Q: The target is a DUF7673 domain-containing protein from Pseudomonadota: METTQLEALKRLWVIAQGTSGQCRRVAGFLLCLYNGQRFPFDMTEFRGLDSDIFKDCLQVLILDYNPKKEIHELLNLSSNDFEKLAIDWQIEAKNN

The starting antibody Fv, numbered sequentially along each chain, is: VH: EVQLVESGGGLIQPGGSLRLSCAASGLTLSDNFMHWVRQAPGKGLEWVSVLSPSGKTSYADSVKGRFTISRNNSKNTLYLQMNSLRAEDTAIYYCARRYGQILDSWGQGTLVTVSS VL: DIQMTQSPSSVSASVGDRVTITCRASQGLGINLAWYQQKPGKAPQLLIYAASLLYSGVPPRFSGSGSGTDFTLTITSLQPEDFASYYCQQTYSLYPATFGGGTKVEIK

Predicted starting complex, target first:
């Protein structure tokens, strides 16, 4: 599934590994899709994204609307990789 | 536009010391992960060292204890101090900037030759 | 440390040929893999990141595929300017930044 949505997810994953404020917002978005109960996402965070990054987020929402795989599985990663993402950005799980 | 310009290469005898410089423009070194990568004549790319924005360093085992990566933020210049040089350190040395996960900007390299 | 095994070490091909280069990682990388092209006497240049995404300005005859441990770079119609060495690099961990051994593509 190398669709527009999957390519958007890959771009967002690369951005989430960066160091800027936009990168943190994207990491928060991806963590919410990974586990929204533990990592809630404030939708107004989208206001801090460049428009092409925001459009990628919209494509990923389309992808995740009827998912056949979890977000981390679409990237051929494990839940541990997303747990590390949260640790790296100091994004604390709500139910800790 | 990002530019990276290496200098300080040359011919040196085994056991000698040399300091390479990488002058940066179009980016701020203290905001970026900066790498040294070398390539021996006719060989592949070998990672040498990294300096993080926070100043954390790491080195390939082959150079650990002999090479030191550093920067001068006011001059926006990255350095590689190379001590106890050996013939196997002969290579073109590139500096490179990491953007996200990738080395997106490379200098043109500076040649270091270690021989008697 | 992550080990990267790249094959073949060299290939001779004609203009118009399809060339395939493979890279295998010693542990799963997900999609965290980049490909670089290095022309003789020049610094490496990024071709592909995230296993399959073309870097800006890269011609569409280049494509990347794979995830996990097995990755492929494909040139679908080899051009004279594609005579170069190609390297994969794991981008899973920040350091060490580990490269594959390289593949030299020679145009007949």
């Amino acid at each position: 599934m190398e669709t527009t949505q999957l390519e958007a997810l890959k771009r967002l994953w690369v951005i989430a590994q960066g160091t800027s404020g936009q990168c943190r917002r994207v990491a928060g978005f991806l963590l919410c899709l990974y586990n929204g109960q533990r990592f809630p996402f404030d939708m107004t965070e989208f206001r801090g994204l460049d428009s092409d990054i925001f459009k990628d987020c919209l494509q990923v929402l389309i992808l995740d609307y009827n998912p056949k795989k979890e977000i981390h599985e679409l990237l051929n990663l494990s839940s541990n990789d997303f747990e590390k993402l949260a640790i790296d950005w100091q994004i604390e799980a709500k139910n800790n | 536009e990002v530019q990276l310009v290496e200098s300080g290469g040359g011919l040196i005898q085994p056991g000698g010391s040399l300091r390479l410089s990488c002058a940066a423009s179009g980016l701020t070194l203290s905001d970026n992960f900066m790498h040294w990568v070398r390539q021996a004549p006719g060989k592949g790319l070998e990672w040498v060292s990294v300096l993080s924005p926070s100043g954390k360093t790491s080195y390939a085992d082959s150079v650990k204890g002999r090479f030191t990566i550093s920067r001068n933020n006011s001059k926006n210049t990255l350095y590689l101090q190379m001590n106890s040089l050996r013939a196997e350190d002969t290579a073109i040395y590139y500096c490179a900037r990491r953007y996200g996960q990738i080395l997106d900007s490379w200098g043109q390299g500076t040649l270091v030759t270690v021989s008697s | 440390d992550i080990q990267m095994t790249q094959s073949p070490s060299s290939v001779s091909a004609s203009v118009g040929d399809r060339v395939t280069i493979t890279c295998r990682a010693s542990q799963g990388l997900g999609i965290n893999l980049a490909w670089y092209q290095q022309k003789p006497g020049k610094a490496p240049q990024l071709l592909i990141y995230a296993a399959s995404l073309l870097y800006s300005g890269v011609p569409p005859r280049f494509s990347g595929s794979g995830s996990g441990t097995d990755f492929t770079l494909t040139i679908t119609s080899l051009q004279p300017e594609d005579f170069a060495s190609y390297y994969c690099q794991q981008t899973y961990s920040l350091y060490p930044a580990t490269f594959g051994g390289g593949t030299k593509v020679e145009i007949k």

A: All structures and binding effects here are model predictions, and experiments might show otherwise.

Q: Is light Ser52→Asp + light Leu94→Lys predicted to give the target a stronger partner than the starting design?

A: Yes, a far stronger one. The starting design has no reliable pose, whereas this mutant docks. Asp52 in CDR-L2 forms a salt bridge with target Lys10, and Lys94 in CDR-L3 brushes target Gln17 and Asp88. Complementary charge plausibly helps, though neither edit can be credited alone. Both carry forward into the parent, the best design so far.

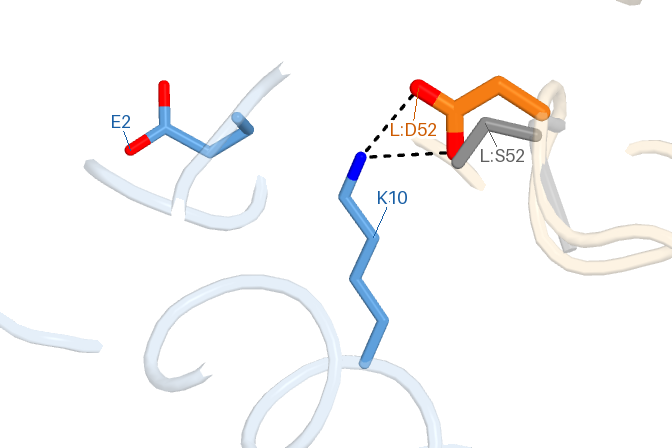
Light Ser52→Asp near target Glu2 and Lys10, with the old side chain gray, the new one orange and target residues blue. Only one of the repeated predictions is pictured each time, with dashes for its possible hydrogen bonds; only those that persist from model to model count as bonds in the text.

Q: Does light Gly30→Asn enhance predicted binding?

A: No, it sharply reduces it. Gly30 in CDR-L1 grazes target Leu75, Asn76 and Leu77, and with Asn the model cannot place the antibody reliably. This close approach may depend on glycine's small size or backbone freedom.

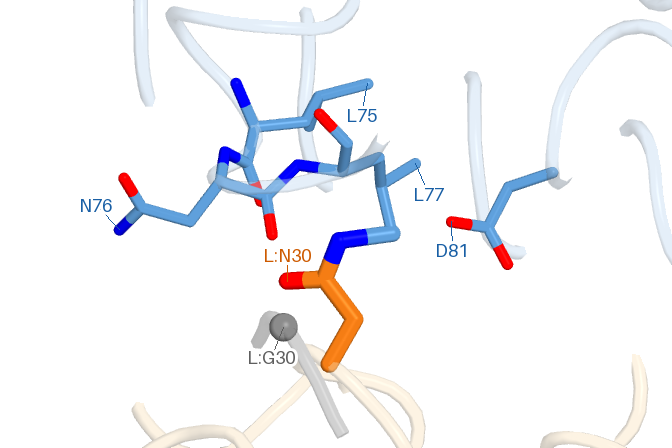
Light Gly30→Asn with target Leu75, Asn76, Leu77 and Asp81.

Q: Is light Ile31→Leu + light Leu53→Gln a predicted gain, a loss or neutral?

A: A large loss. In the parent, Ile31 in CDR-L1 rests against target Leu75, and their backbones share a hydrogen bond. Leu53 in CDR-L2 lies against target Glu7 and Lys10. The mutant has no dependable pose, and either the altered branching at 31 or the added polarity at 53 could be responsible.

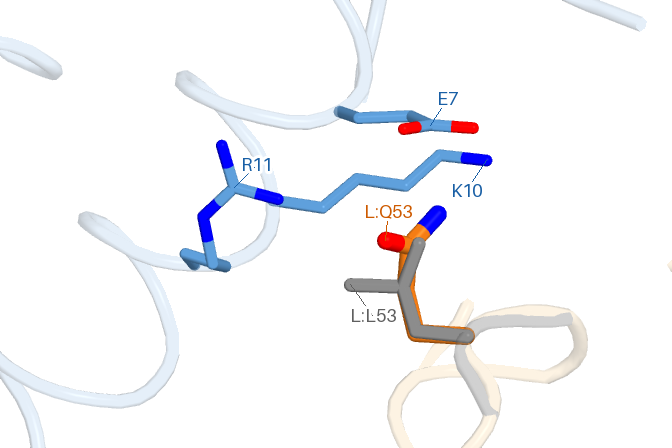
Light Leu53→Gln, laid onto the parent's pose, with target Glu7, Lys10 and Arg11.

Q: Does light Leu53→Asn give better predicted affinity than the parent has?

A: No, much poorer affinity, and this edit alone leaves the docking uncertain. Target Glu7 and Lys10 have charged tips, but their hydrocarbon stems offer a surface for nonpolar packing. Leucine probably fits those stems in a way that polar asparagine cannot.

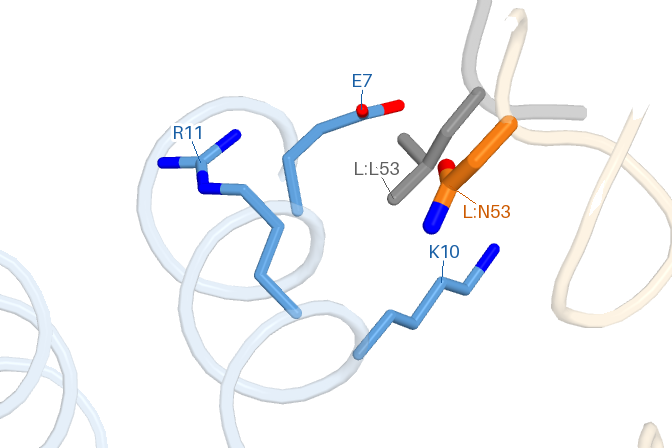
Light Leu53→Asn with target Glu7, Lys10 and Arg11.

Q: With heavy Phe33→Leu + light Leu53→Asn, is modelled binding tightened or loosened?

A: Greatly loosened, by the look of it. The parent's heavy Phe33, in CDR-H1, leans on Thr19 in a target loop, while the mutant finds no settled pose. Light Leu53→Asn does that by itself, so the result says little about heavy 33.

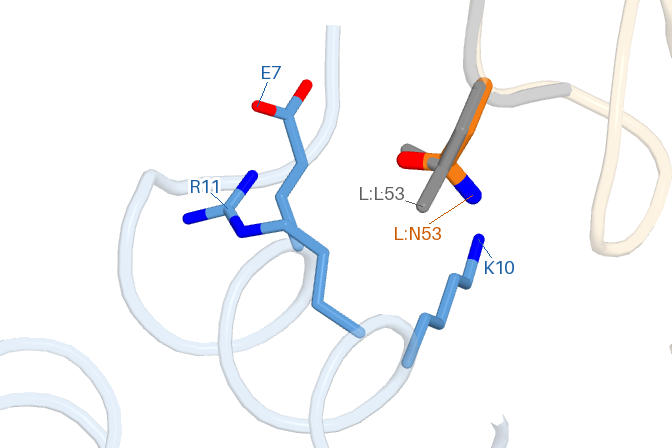
Light Leu53→Asn, overlaid on the parent's pose, beside target Glu7, Lys10 and Arg11.

Q: Is light Ala50→Tyr + light Lys94→Arg expected to strengthen or weaken the complex?

A: To weaken it greatly. Ala50 in CDR-L2 only skims target Lys10 and Val14, as Lys94 does target Gln17 and Asp88, yet no credible pose remains. A tyrosine ring might crowd the target helix, and arginine keeps the charge but changes its shape. The two effects cannot be separated.

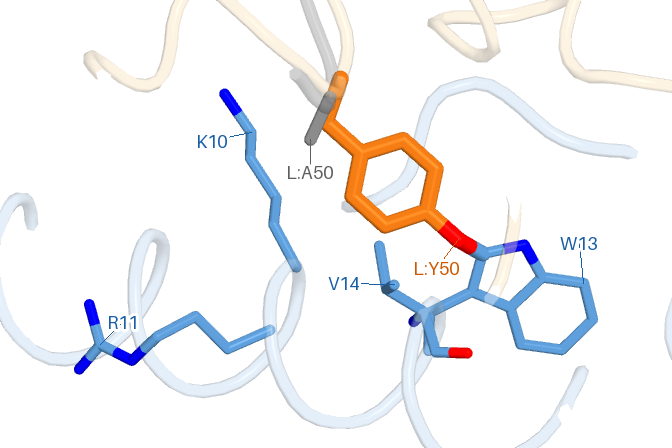
Light Ala50→Tyr with target Lys10, Arg11, Trp13 and Val14.

Q: Does heavy Gly100→Asn + light Leu53→Asn make a stronger partner in the predictions?

A: No, a far weaker one. Gly100 in CDR-H3 makes glancing contact with target Val14, Gln17 and Gly18, and the mutant cannot be docked with confidence. Replacing light Leu53 with Asn is again enough to explain this, so the heavy edit's own effect is unknown.

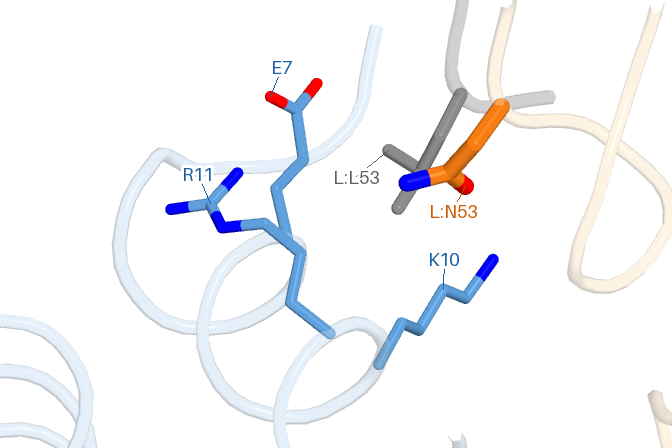
Light Leu53→Asn next to target Glu7, Lys10 and Arg11.

Q: Is light Leu53→Phe predicted to enhance binding?

A: No, it reduces binding severely, leaving no trustworthy pose. Phenylalanine is hydrophobic too, so that property alone is evidently not enough against target Glu7 and Lys10. The site seems to need leucine's size and branched shape, which a larger, flat ring lacks.

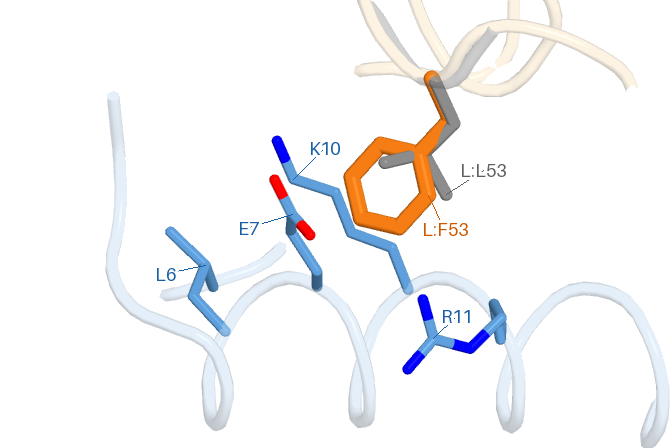
Light Leu53→Phe, set on the parent's pose, with target Leu6, Glu7, Lys10 and Arg11.

Q: How would you label heavy Phe33→Leu alone: predicted gain, loss or neutral?

A: Neutral. Leucine sits against target Thr19 as phenylalanine does, so the ring appears dispensable. Elsewhere, heavy Gln101 gains packing on target Val14, while light Ile31 loses its backbone hydrogen bond to target Leu75. The parent keeps Phe33.

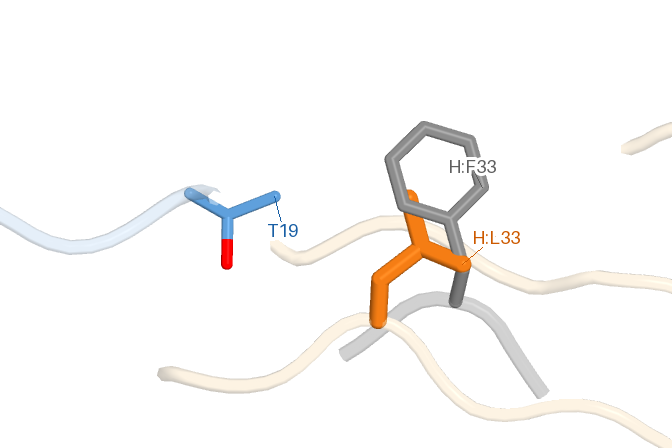
Heavy Phe33→Leu with target Thr19.

Q: Does heavy Gly100→Tyr give better computed affinity than the parent has?

A: Yes, better affinity. Where glycine only grazes target Val14, Gln17 and Gly18, tyrosine packs against Val14, Ile15 and Cys23. Neighbouring heavy Gln101 also settles against Val14. The ring probably covers a hydrophobic patch that glycine leaves open. Tyr100 joins the parent.

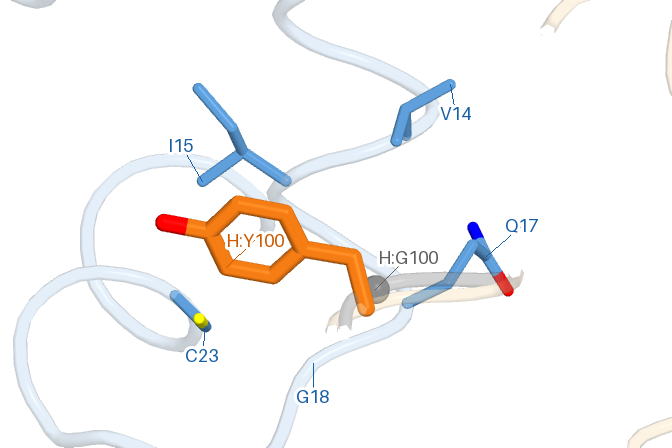
Heavy Gly100→Tyr with target Val14, Ile15, Gln17, Gly18 and Cys23.

Q: Does light Tyr92→Asn tighten or loosen predicted binding?

A: It loosens it greatly, by the look of it. Tyr92 in CDR-L3 lies against target Leu77 and Asp81 and hydrogen-bonds to Asp81. With Asn, the pose becomes unreliable. Asparagine can form hydrogen bonds, but probably lacks both the reach and the packing surface of tyrosine.

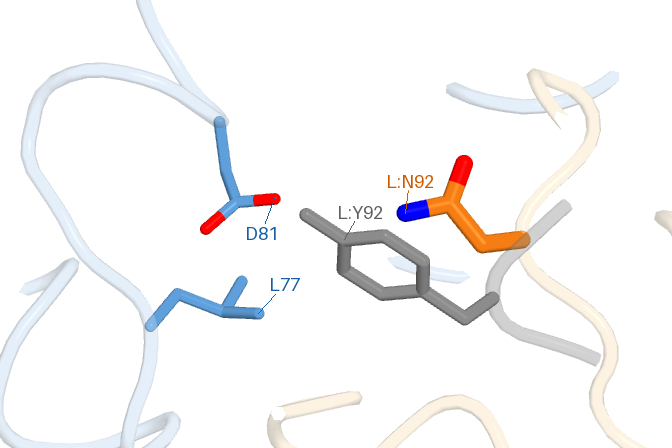
Light Tyr92→Asn with target Leu77 and Asp81.

Q: Does light Leu29→Ala + light Leu53→Glu strengthen or weaken the modelled complex?

A: It weakens it drastically. Leu29 in CDR-L1 just reaches target Leu77, and Leu53 now packs against target Arg11 as well as Glu7 and Lys10. Glutamate might seem suited to those two basic residues, but no convincing pose emerges. That fits a need for leucine at 53, although trimming Leu29 could also be responsible.

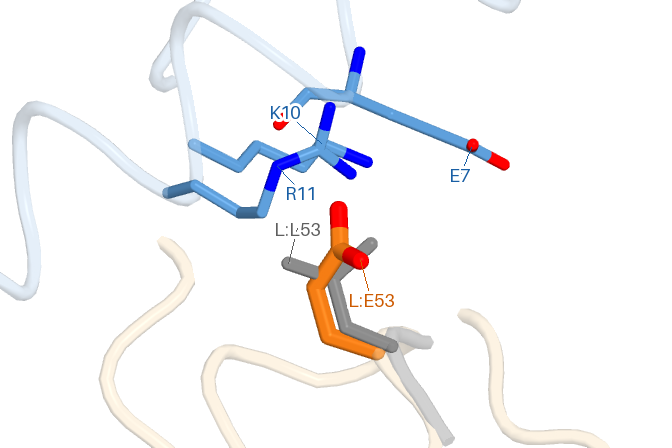
Light Leu53→Glu, superposed on the parent's pose, with target Glu7, Lys10 and Arg11.

Q: Would light Gly30→Pro be predicted to give the target a stronger partner?

A: No, a much weaker one. The model no longer finds a firm placement for the antibody, whose Gly30 otherwise skirts target Leu75, Asn76 and Leu77. Proline adds bulk and restricts the backbone. Together with the Asn mutant, this suggests that the loop needs glycine here.

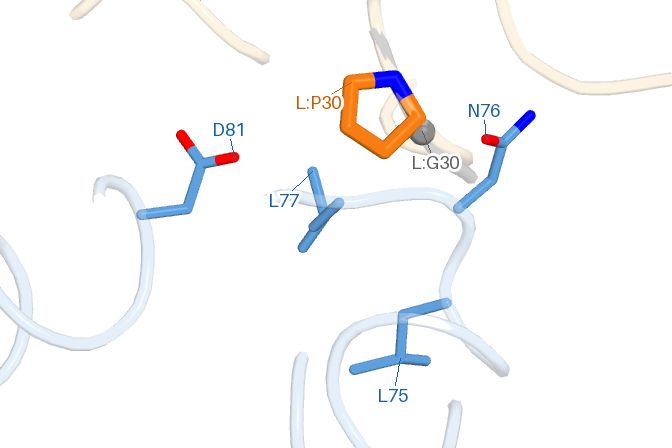
Light Gly30→Pro, placed on the parent's pose, with target Leu75, Asn76, Leu77 and Asp81.

Q: Does heavy Phe33→Gln enhance computed binding?

A: No, binding is essentially unaltered. Glutamine gives up the packing on target Thr19 and makes no lasting target contact in its place. Since both Leu and Gln are tolerated, this side chain probably contributes little. The parent stays as it is.

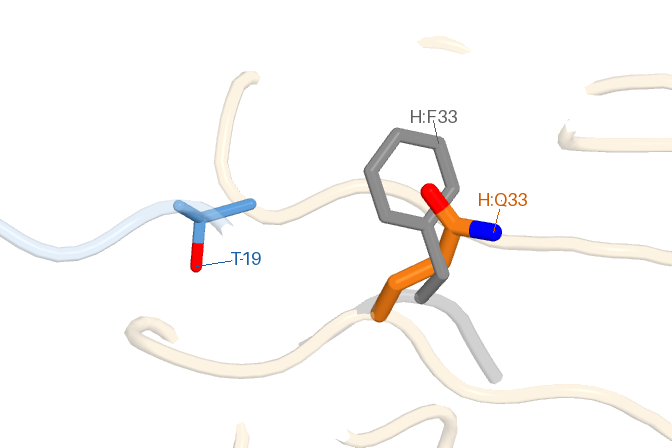
Heavy Phe33→Gln with target Thr19.

Q: Do the predictions make light Leu29→Pro a gain, a loss or neutral?

A: A large loss, with no well-defined pose. Leu29's faint contact with target Leu77 does not explain so big an effect. Leucine may instead support the shape of CDR-L1, positioning light Gly30 and Ile31, and proline could distort that loop.

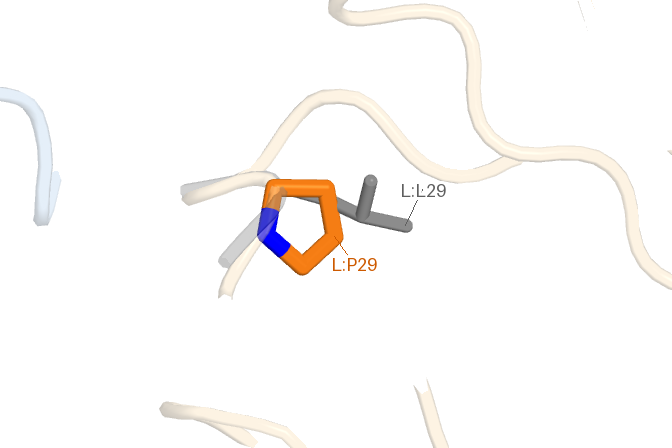
Light Leu29→Pro, with no target residue close enough to be drawn.

Q: Is heavy Gln101→Asn expected to give better affinity than the parent has?

A: Yes, far better affinity. Asn101 in CDR-H3 packs against target Val14 and Gln17 just as Gln does, so the local contacts do not account for it. The new feature is a salt bridge between light Lys94 and target Asp88. An amide shorter by one carbon may let the antibody seat slightly differently, bringing those charges together. Asn101 is kept.

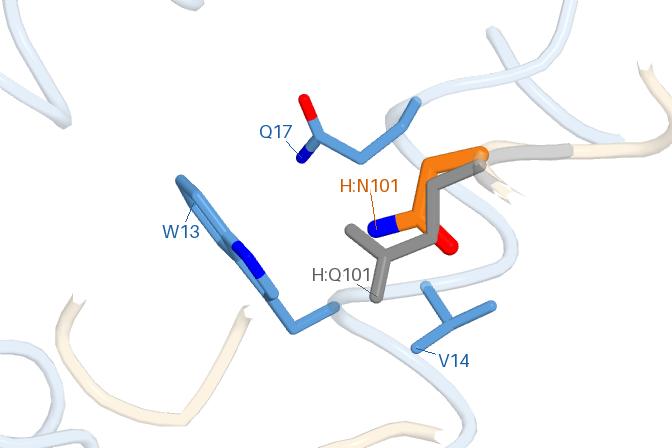
Heavy Gln101→Asn with target Trp13, Val14 and Gln17.

Q: Which design comes out best overall?

A: The one with light Ser52→Asp + light Leu94→Lys + heavy Gly100→Tyr + heavy Gln101→Asn. It has a confidently modelled interface and is predicted to bind far better than the starting design.

Its sequence is: VH: EVQLVESGGGLIQPGGSLRLSCAASGLTLSDNFMHWVRQAPGKGLEWVSVLSPSGKTSYADSVKGRFTISRNNSKNTLYLQMNSLRAEDTAIYYCARRYYNILDSWGQGTLVTVSS VL: DIQMTQSPSSVSASVGDRVTITCRASQGLGINLAWYQQKPGKAPQLLIYAADLLYSGVPPRFSGSGSGTDFTLTITSLQPEDFASYYCQQTYSKYPATFGGGTKVEIK

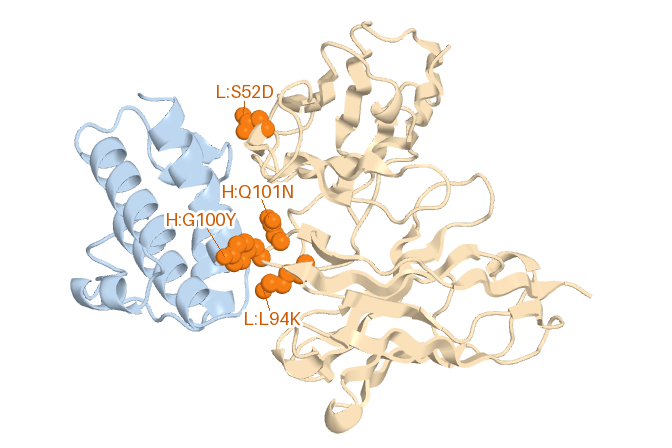
The whole final complex, with the target pale blue, the binder pale orange and side chains that differ from the start as orange spheres.

Q: What does this target want from a binder?

A: The predictions favor close packing along the target helix running from Glu7 to Gln17. That means leucine at light 53 against Glu7, Lys10 and Arg11, a large ring at heavy 100 over Val14, Ile15 and Cys23, and a short amide at heavy 101. Light Tyr49 adds packing on target Val14, while light Asn32 hydrogen-bonds to target Trp13 and heavy Arg98 to the backbone of target Gln17, though none of these three is varied.

They also favor opposite charges, with light Asp52 facing target Lys10 and light Lys94 facing target Asp88, two edits that arrive together. Around target residues 75 to 81, they favor tyrosine at light 92 for both packing and hydrogen bonding, and a CDR-L1 that keeps Gly30, with Ile31 against target Leu75.

The changes to avoid are polar or aromatic replacements at light 53, Asn or Pro at light 30, Pro at light 29 and a short side chain such as Asn at light 92. Heavy 33 looks forgiving, accepting Leu or Gln with little change in predicted binding.